Designing a minibinder for a Paenibacillus response regulatory domain

A tyrosine on one helix of the target sits in the middle of this site, with leucines and a phenylalanine nearby and charged residues around the edge. The target is a response regulatory domain-containing protein from Paenibacillus, and the binder has 64 residues.

Target sequence: MKAILIDDELLALSYLEFQLLKMDHSILEIISKLTNPYDAIELVKHTKVDIAFIDIELPEINGIELAERLLEYNPDLKVVFITANQEYAVESFDLNAIDYIVKPIRFERLSKTMHRISEVIPSM

Starting binder: SISEEEFKEAEAFAAENPKLADEMKKYFVSIGLGPKNHSPEELKEVKEEFAEFLLFAKAKEKAQ

Structure prediction before any mutation:
Amino acid sequence: MKAILIDDELLALSYLEFQLLKMDHSILEIISKLTNPYDAIELVKHTKVDIAFIDIELPEINGIELAERLLEYNPDLKVVFITANQEYAVESFDLNAIDYIVKPIRFERLSKTMHRISEVIPSM
Amino acid sequence: SISEEEFKEAEAFAAENPKLADEMKKYFVSIGLGPKNHSPEELKEVKEEFAEFLLFAKAKEKAQ
Repeated sequence: MKAILIDDELLALSYLEFQLLKMDHSILEIISKLTNPYDAIELVKHTKVDIAFIDIELPEINGIELAERLLEYNPDLKVVFITANQEYAVESFDLNAIDYIVKPIRFERLSKTMHRISEVIPSM
Repeated sequence: SISEEEFKEAEAFAAENPKLADEMKKYFVSIGLGPKNHSPEELKEVKEEFAEFLLFAKAKEKAQ
């Protein structure tokens, strides 16, 4: 399963990558870690991406709007939102995201996300 | 769990890379994983995870 990670902080990307690989790296292939949401749009136009982990609080465009744009190019894209702010949960409801995670990302919480991911992917 | 040897390795890497280690500590604090906001058991878990994250950063540096 090909994954991209989007967050404007480099350490947030590194920490999320660390957590995902620590848990079960055989499910996910992290193909890109992106700080610029417009680079994510360009990538999805030309590359098959199965899942995106998106920080909602991004500069210039919030992650919910980013997810909407990515879904226009890839309607089958699976989305996991990550945010410091619980208030975005209502806005994310209509996107059918796999999960919505409030920072800090705890191991037990991320394990539930990974379980949900494994259930929506038939080849798993 | 992280071994005593792995803790020593993480500490050595942090000492060799103090700017990076400080930035990583600040990031943990910024997302609520700081030492002041946790029970003793939670703090042990945070310190173990931080050491593992340091070793991850070390492994990534070496792979380049």

All structures and effects here come from calculation, with none measured at the bench. That tyrosine is the target's Tyr15, and the binder approaches it with its second and third helices. Each candidate makes replacements in the incumbent, the best binder so far, and is judged against it.

The first candidate changes phenylalanine 53 to tryptophan, and predicted affinity rises. From the third helix, the phenylalanine lies against the target's Ser14, Tyr15 and Phe18. The larger indole keeps these, reaches Leu11 and hydrogen-bonds to Ser14, so both size and polarity probably help. This becomes the incumbent.

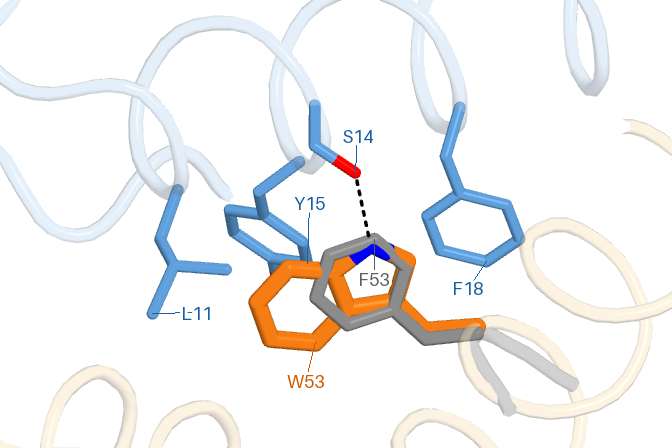
Phenylalanine 53 to tryptophan, with the old side chain gray, the new one orange, and the target's Leu11, Ser14, Tyr15 and Phe18 blue. Each close-up shows one of several predicted models, with close polar atoms joined by dashes; the description keeps to bonds found in a majority of the models.

Changing glutamate 61 to alanine leaves predicted affinity about level. Neither side chain makes lasting contact with the target from this part of the third helix, and the incumbent stays.

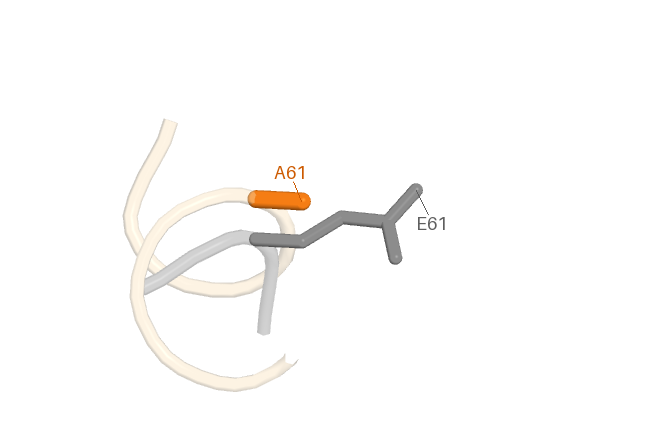
Glutamate 61 to alanine, with no target residue near enough to draw.

With phenylalanine 56 to alanine, predicted affinity falls sharply. The ring, a turn beyond the binder's Trp53, covers the target's Glu17, Phe18 and Leu21. A methyl group reaches only Phe18, presumably leaving much of that surface uncovered.

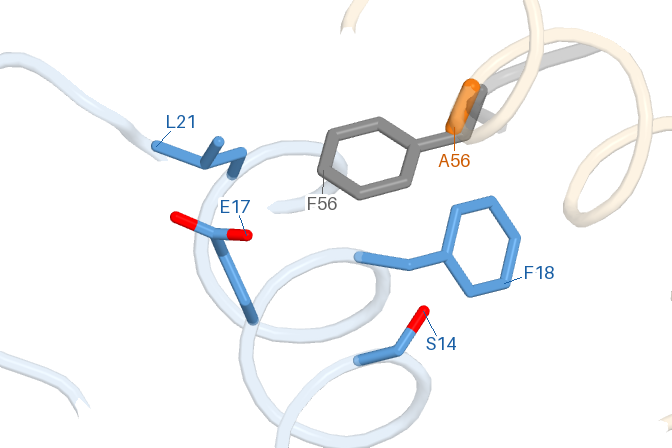
Phenylalanine 56 to alanine, beside the target's Ser14, Glu17, Phe18 and Leu21.

The next candidate pairs phenylalanine 28 to alanine with glutamate 52 to aspartate, and predicted affinity falls. Position 28, in the second helix, loses its packing on the target's Tyr15, while the shorter acid at 52 still meets Phe18 and forms the salt bridge to Lys22. The lost ring is the likelier cause, though neither replacement is tested alone.

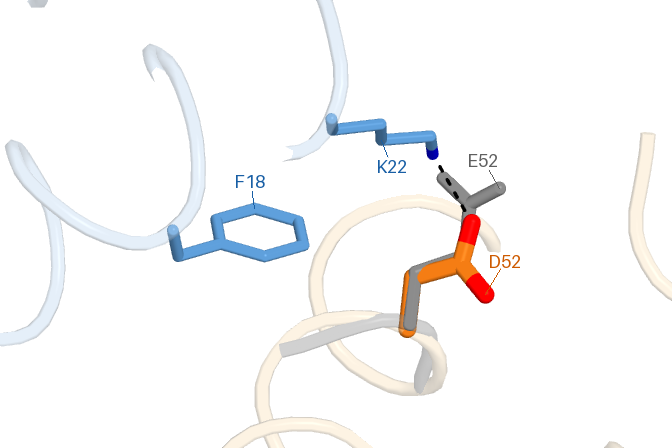
Glutamate 52 to aspartate, near the target's Phe18 and Lys22.

Tyrosine 27 to glutamate, again with glutamate 52 to aspartate, brings a steep fall in predicted affinity. The binder's Tyr27 had rested on the target's Leu11, Ala12 and Tyr15, and now the complex cannot be modelled reliably. Since the previous candidate carries the same aspartate with less damage, I suspect the charge placed on this nonpolar patch.

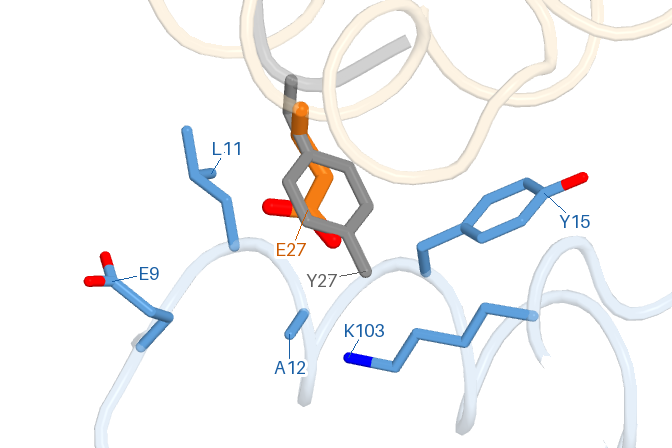
Tyrosine 27 to glutamate, with the target's Glu9, Leu11, Ala12, Tyr15 and Lys103.

On changing tryptophan 53 to valine, predicted affinity falls a long way. No dependable arrangement of the two chains emerges. Valine is hydrophobic but short and branched, and probably cannot span the target from Leu11 to Phe18 as the indole does.

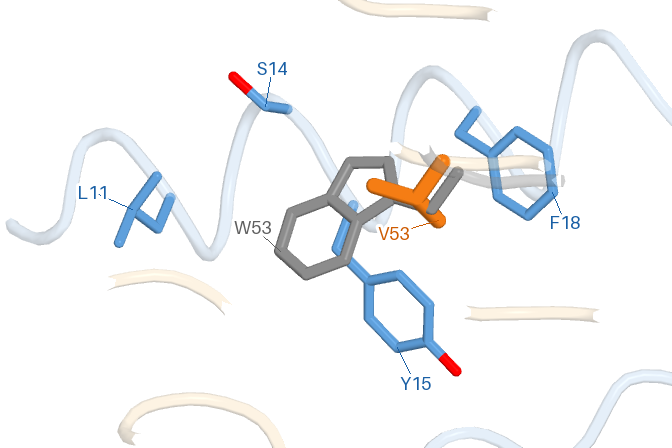
Tryptophan 53 to valine, among the target's Leu11, Ser14, Tyr15 and Phe18.

Alanine 57 to leucine makes predicted affinity rise. The alanine has no persistent contact, and the leucine only grazes the target's Ser14, which hardly explains the gain. It may support the binder's Trp53, a turn away, but that is conjecture. The incumbent now carries Trp53 and Leu57.

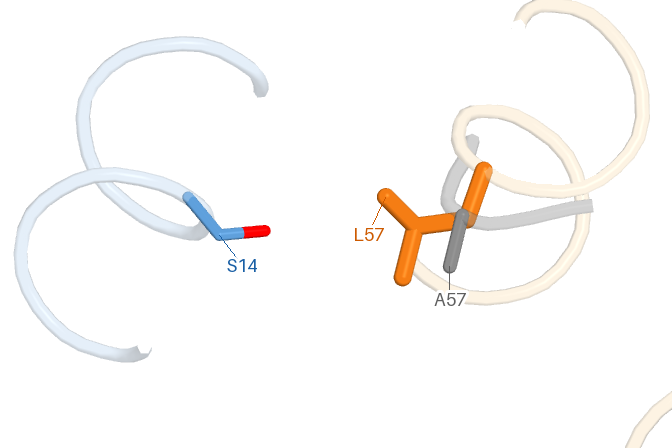
Alanine 57 to leucine, next to the target's Ser14.

When leucine 20 to serine accompanies lysine 60 to glutamine, predicted affinity falls. Position 20, in the second helix, gives up a marginal contact with the target's Leu11. At 60, the salt bridge to the target's Glu17 becomes a neutral hydrogen bond, and the like-charge approach to Lys33 disappears. The bridge may be worth more than that relief, but the serine could also be responsible.

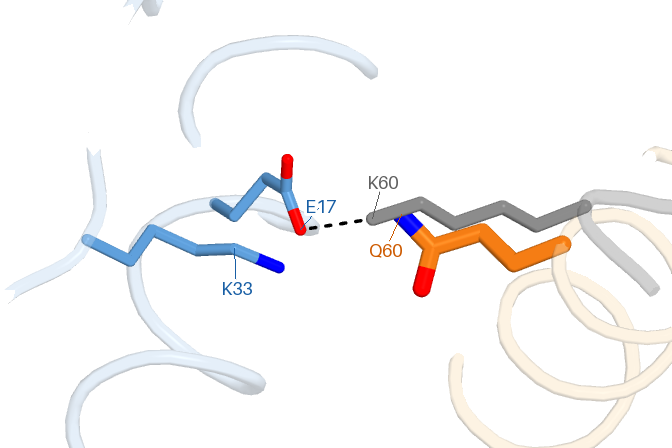
Lysine 60 to glutamine, with the target's Glu17 and Lys33.

Combining glutamate 52 to lysine with phenylalanine 56 to leucine, we see predicted affinity fall heavily. The charge reversal breaks the salt bridge from 52 to the target's Lys22, although the binder's Glu49 picks up that partner. Leucine holds on to the target's Phe18 and Leu21 but misses Glu17. Either loss could matter.

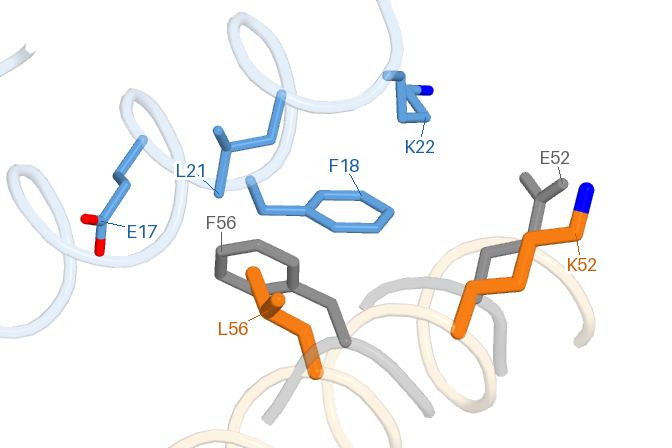
Phenylalanine 56 to leucine and glutamate 52 to lysine, facing the target's Glu17, Phe18, Leu21 and Lys22.

For tryptophan 53 to alanine, the fall in predicted affinity is large. As with valine, the model finds no convincing placement for the binder, suggesting that the interface depends on a big ring here.

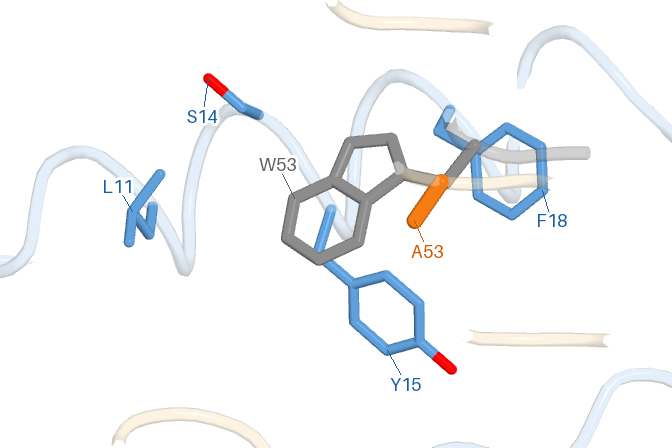
Tryptophan 53 to alanine, with the target's Leu11, Ser14, Tyr15 and Phe18.

After lysine 36 to glutamate, predicted affinity is essentially unchanged. This binder loop position stays clear of the target with either charge, and the lysine is kept.

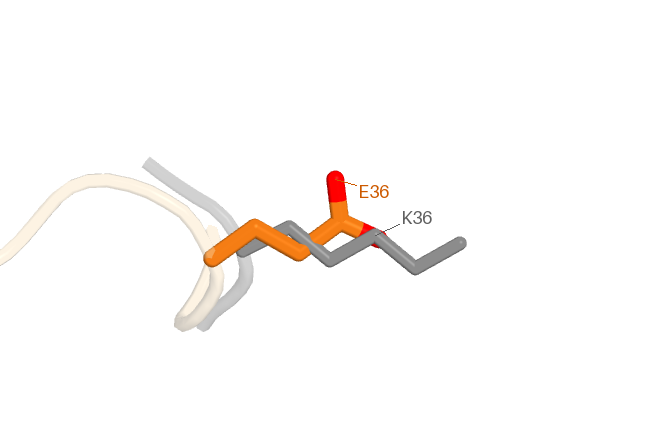
Lysine 36 to glutamate, with no target residue within drawing range.

Leucine 20 to tyrosine comes together with leucine 57 to methionine, and predicted affinity falls steeply. The tyrosine sits more fully against the target's Leu11, and the methionine brushes Ser14 just as the leucine did. These contacts do not account for the loss, and the two replacements cannot be separated.

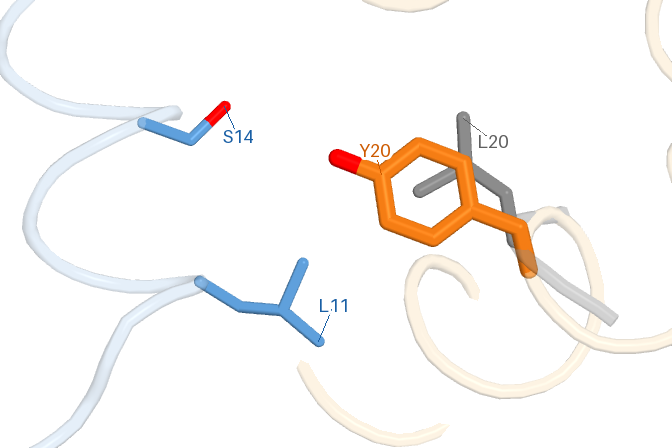
Leucine 20 to tyrosine, near the target's Leu11 and Ser14.

Returning tryptophan 53 to phenylalanine, we find that predicted affinity falls. The phenyl ring now touches the same target residues as the indole, Leu11 included, but cannot hydrogen-bond to Ser14. Contacts gained by the binder's Met24, Ile31 and Glu49, with the target's Leu11, Lys103 and Lys22 respectively, do not compensate. The hydrogen bond therefore looks like part of tryptophan's advantage.

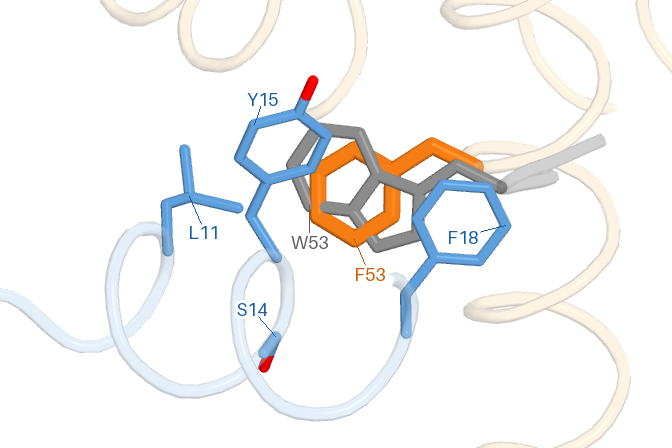
Tryptophan 53 to phenylalanine, against the target's Leu11, Ser14, Tyr15 and Phe18.

With glutamate 49 to valine, predicted affinity holds steady. This third-helix position loses its hydrogen bond to the target's Tyr15 but still packs against Tyr15 and Phe18. The bond seems dispensable, or perhaps nonpolar contact offsets it. The incumbent is retained.

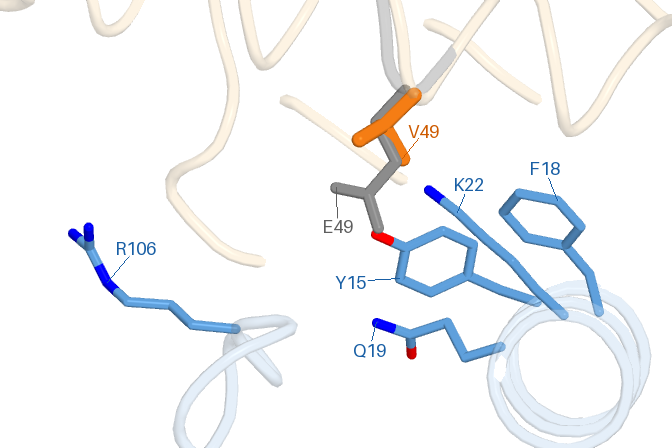
Glutamate 49 to valine, with the target's Tyr15, Phe18, Lys22 and Arg106.

Leucine 20 to glutamate plus glutamate 52 to glutamine barely moves predicted affinity, so neither is adopted. The light touch on the target's Leu11 goes. Glutamine stays against the target's Phe18 and hydrogen-bonds to Lys22, while the binder's Glu49 takes over the salt bridge, which may explain the tolerance.

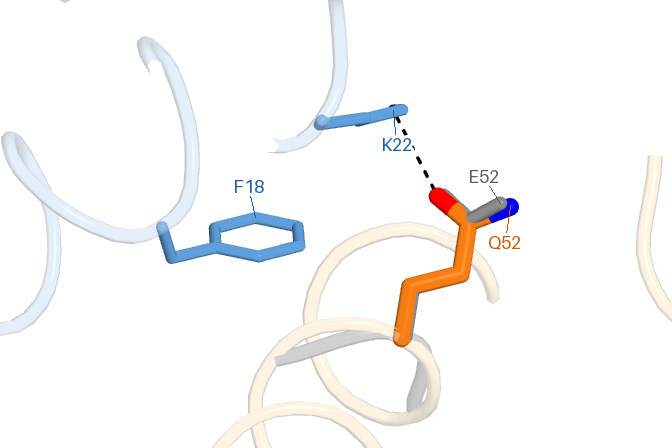
Glutamate 52 to glutamine, beside the target's Phe18 and Lys22.

Another candidate takes phenylalanine 28 to leucine and lysine 60 to alanine, and predicted affinity falls. Leucine still meets the target's Tyr15, and the binder's Ile31 gains Lys103, but alanine cannot pair with Glu17. Both candidates lacking that salt bridge lose ground, which is suggestive, although each has a second replacement.

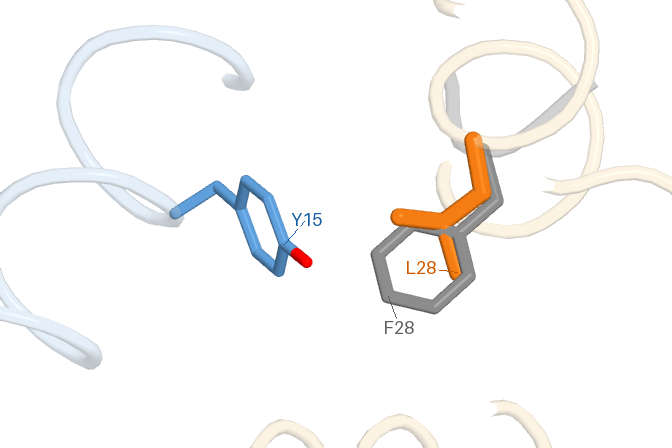
Phenylalanine 28 to leucine, next to the target's Tyr15.

Valine 46 to isoleucine is joined by glutamate 49 to aspartate, and predicted affinity rises. Position 46, in the third helix, loses a faint contact with the target's Arg106. Aspartate keeps the hydrogen bond and packing with Tyr15 but no longer reaches Phe18. A shorter acid might hold that bond with less flexibility, yet the contacts offer no clear explanation and neither replacement can claim the credit. Both are carried forward.

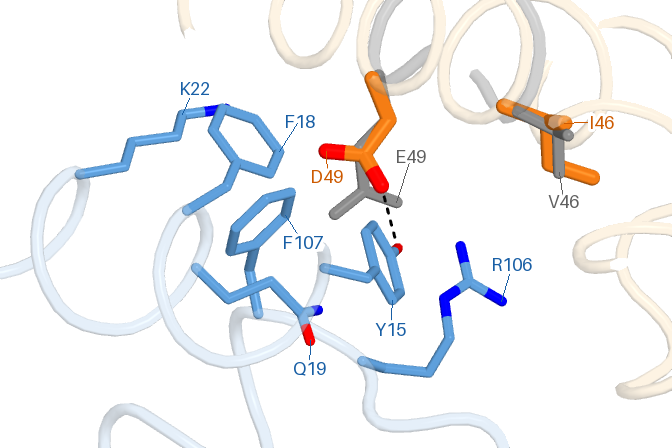
Glutamate 49 to aspartate and valine 46 to isoleucine, with the target's Tyr15, Phe18, Lys22 and Arg106.

That candidate is the best overall, differing from the start by Ile46, Asp49, Trp53 and Leu57. Its predicted affinity is far higher than the starting binder's, and its interface is modelled with confidence.

Final binder: SISEEEFKEAEAFAAENPKLADEMKKYFVSIGLGPKNHSPEELKEIKEDFAEWLLFLKAKEKAQ

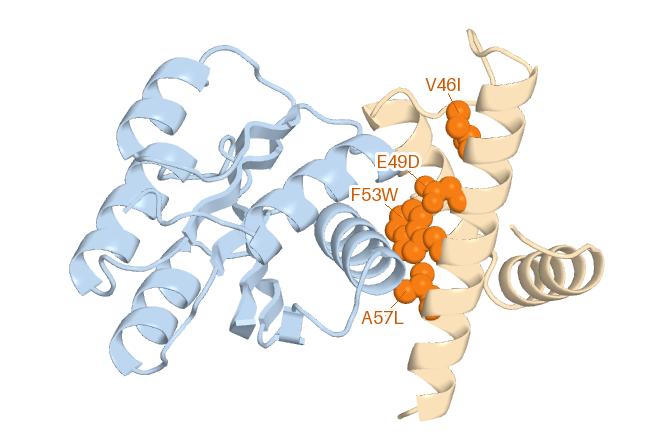
The final complex, with the target pale blue, the binder pale orange and the changed side chains as orange spheres.

For this target, the predictions favor aromatic cover along the helix from Leu11 to Leu21. Binder position 53 does best with tryptophan, which spans the patch and hydrogen-bonds to the target's Ser14, and 56 prefers phenylalanine over the target's Phe18 and Leu21. The binder's Tyr27 and Phe28 appear worth keeping against Tyr15, though they are only tested in pairs with other replacements. Its Ile31 and Leu33, never varied, cover the target's Pro104. Leucine beats alanine at binder position 57.

Around the edge, the models favor complementary polar groups: the binder's Lys60 toward the target's Glu17, and an acid or amide at 52 toward Lys22. The final model also pairs the binder's Glu45 with the target's Arg106. Position 49 is tolerant, with aspartate favored in company with Ile46. The predictions argue most clearly against small side chains at 53 or 56, and more tentatively against an acid at 27 or a positive charge facing the target's Lys22.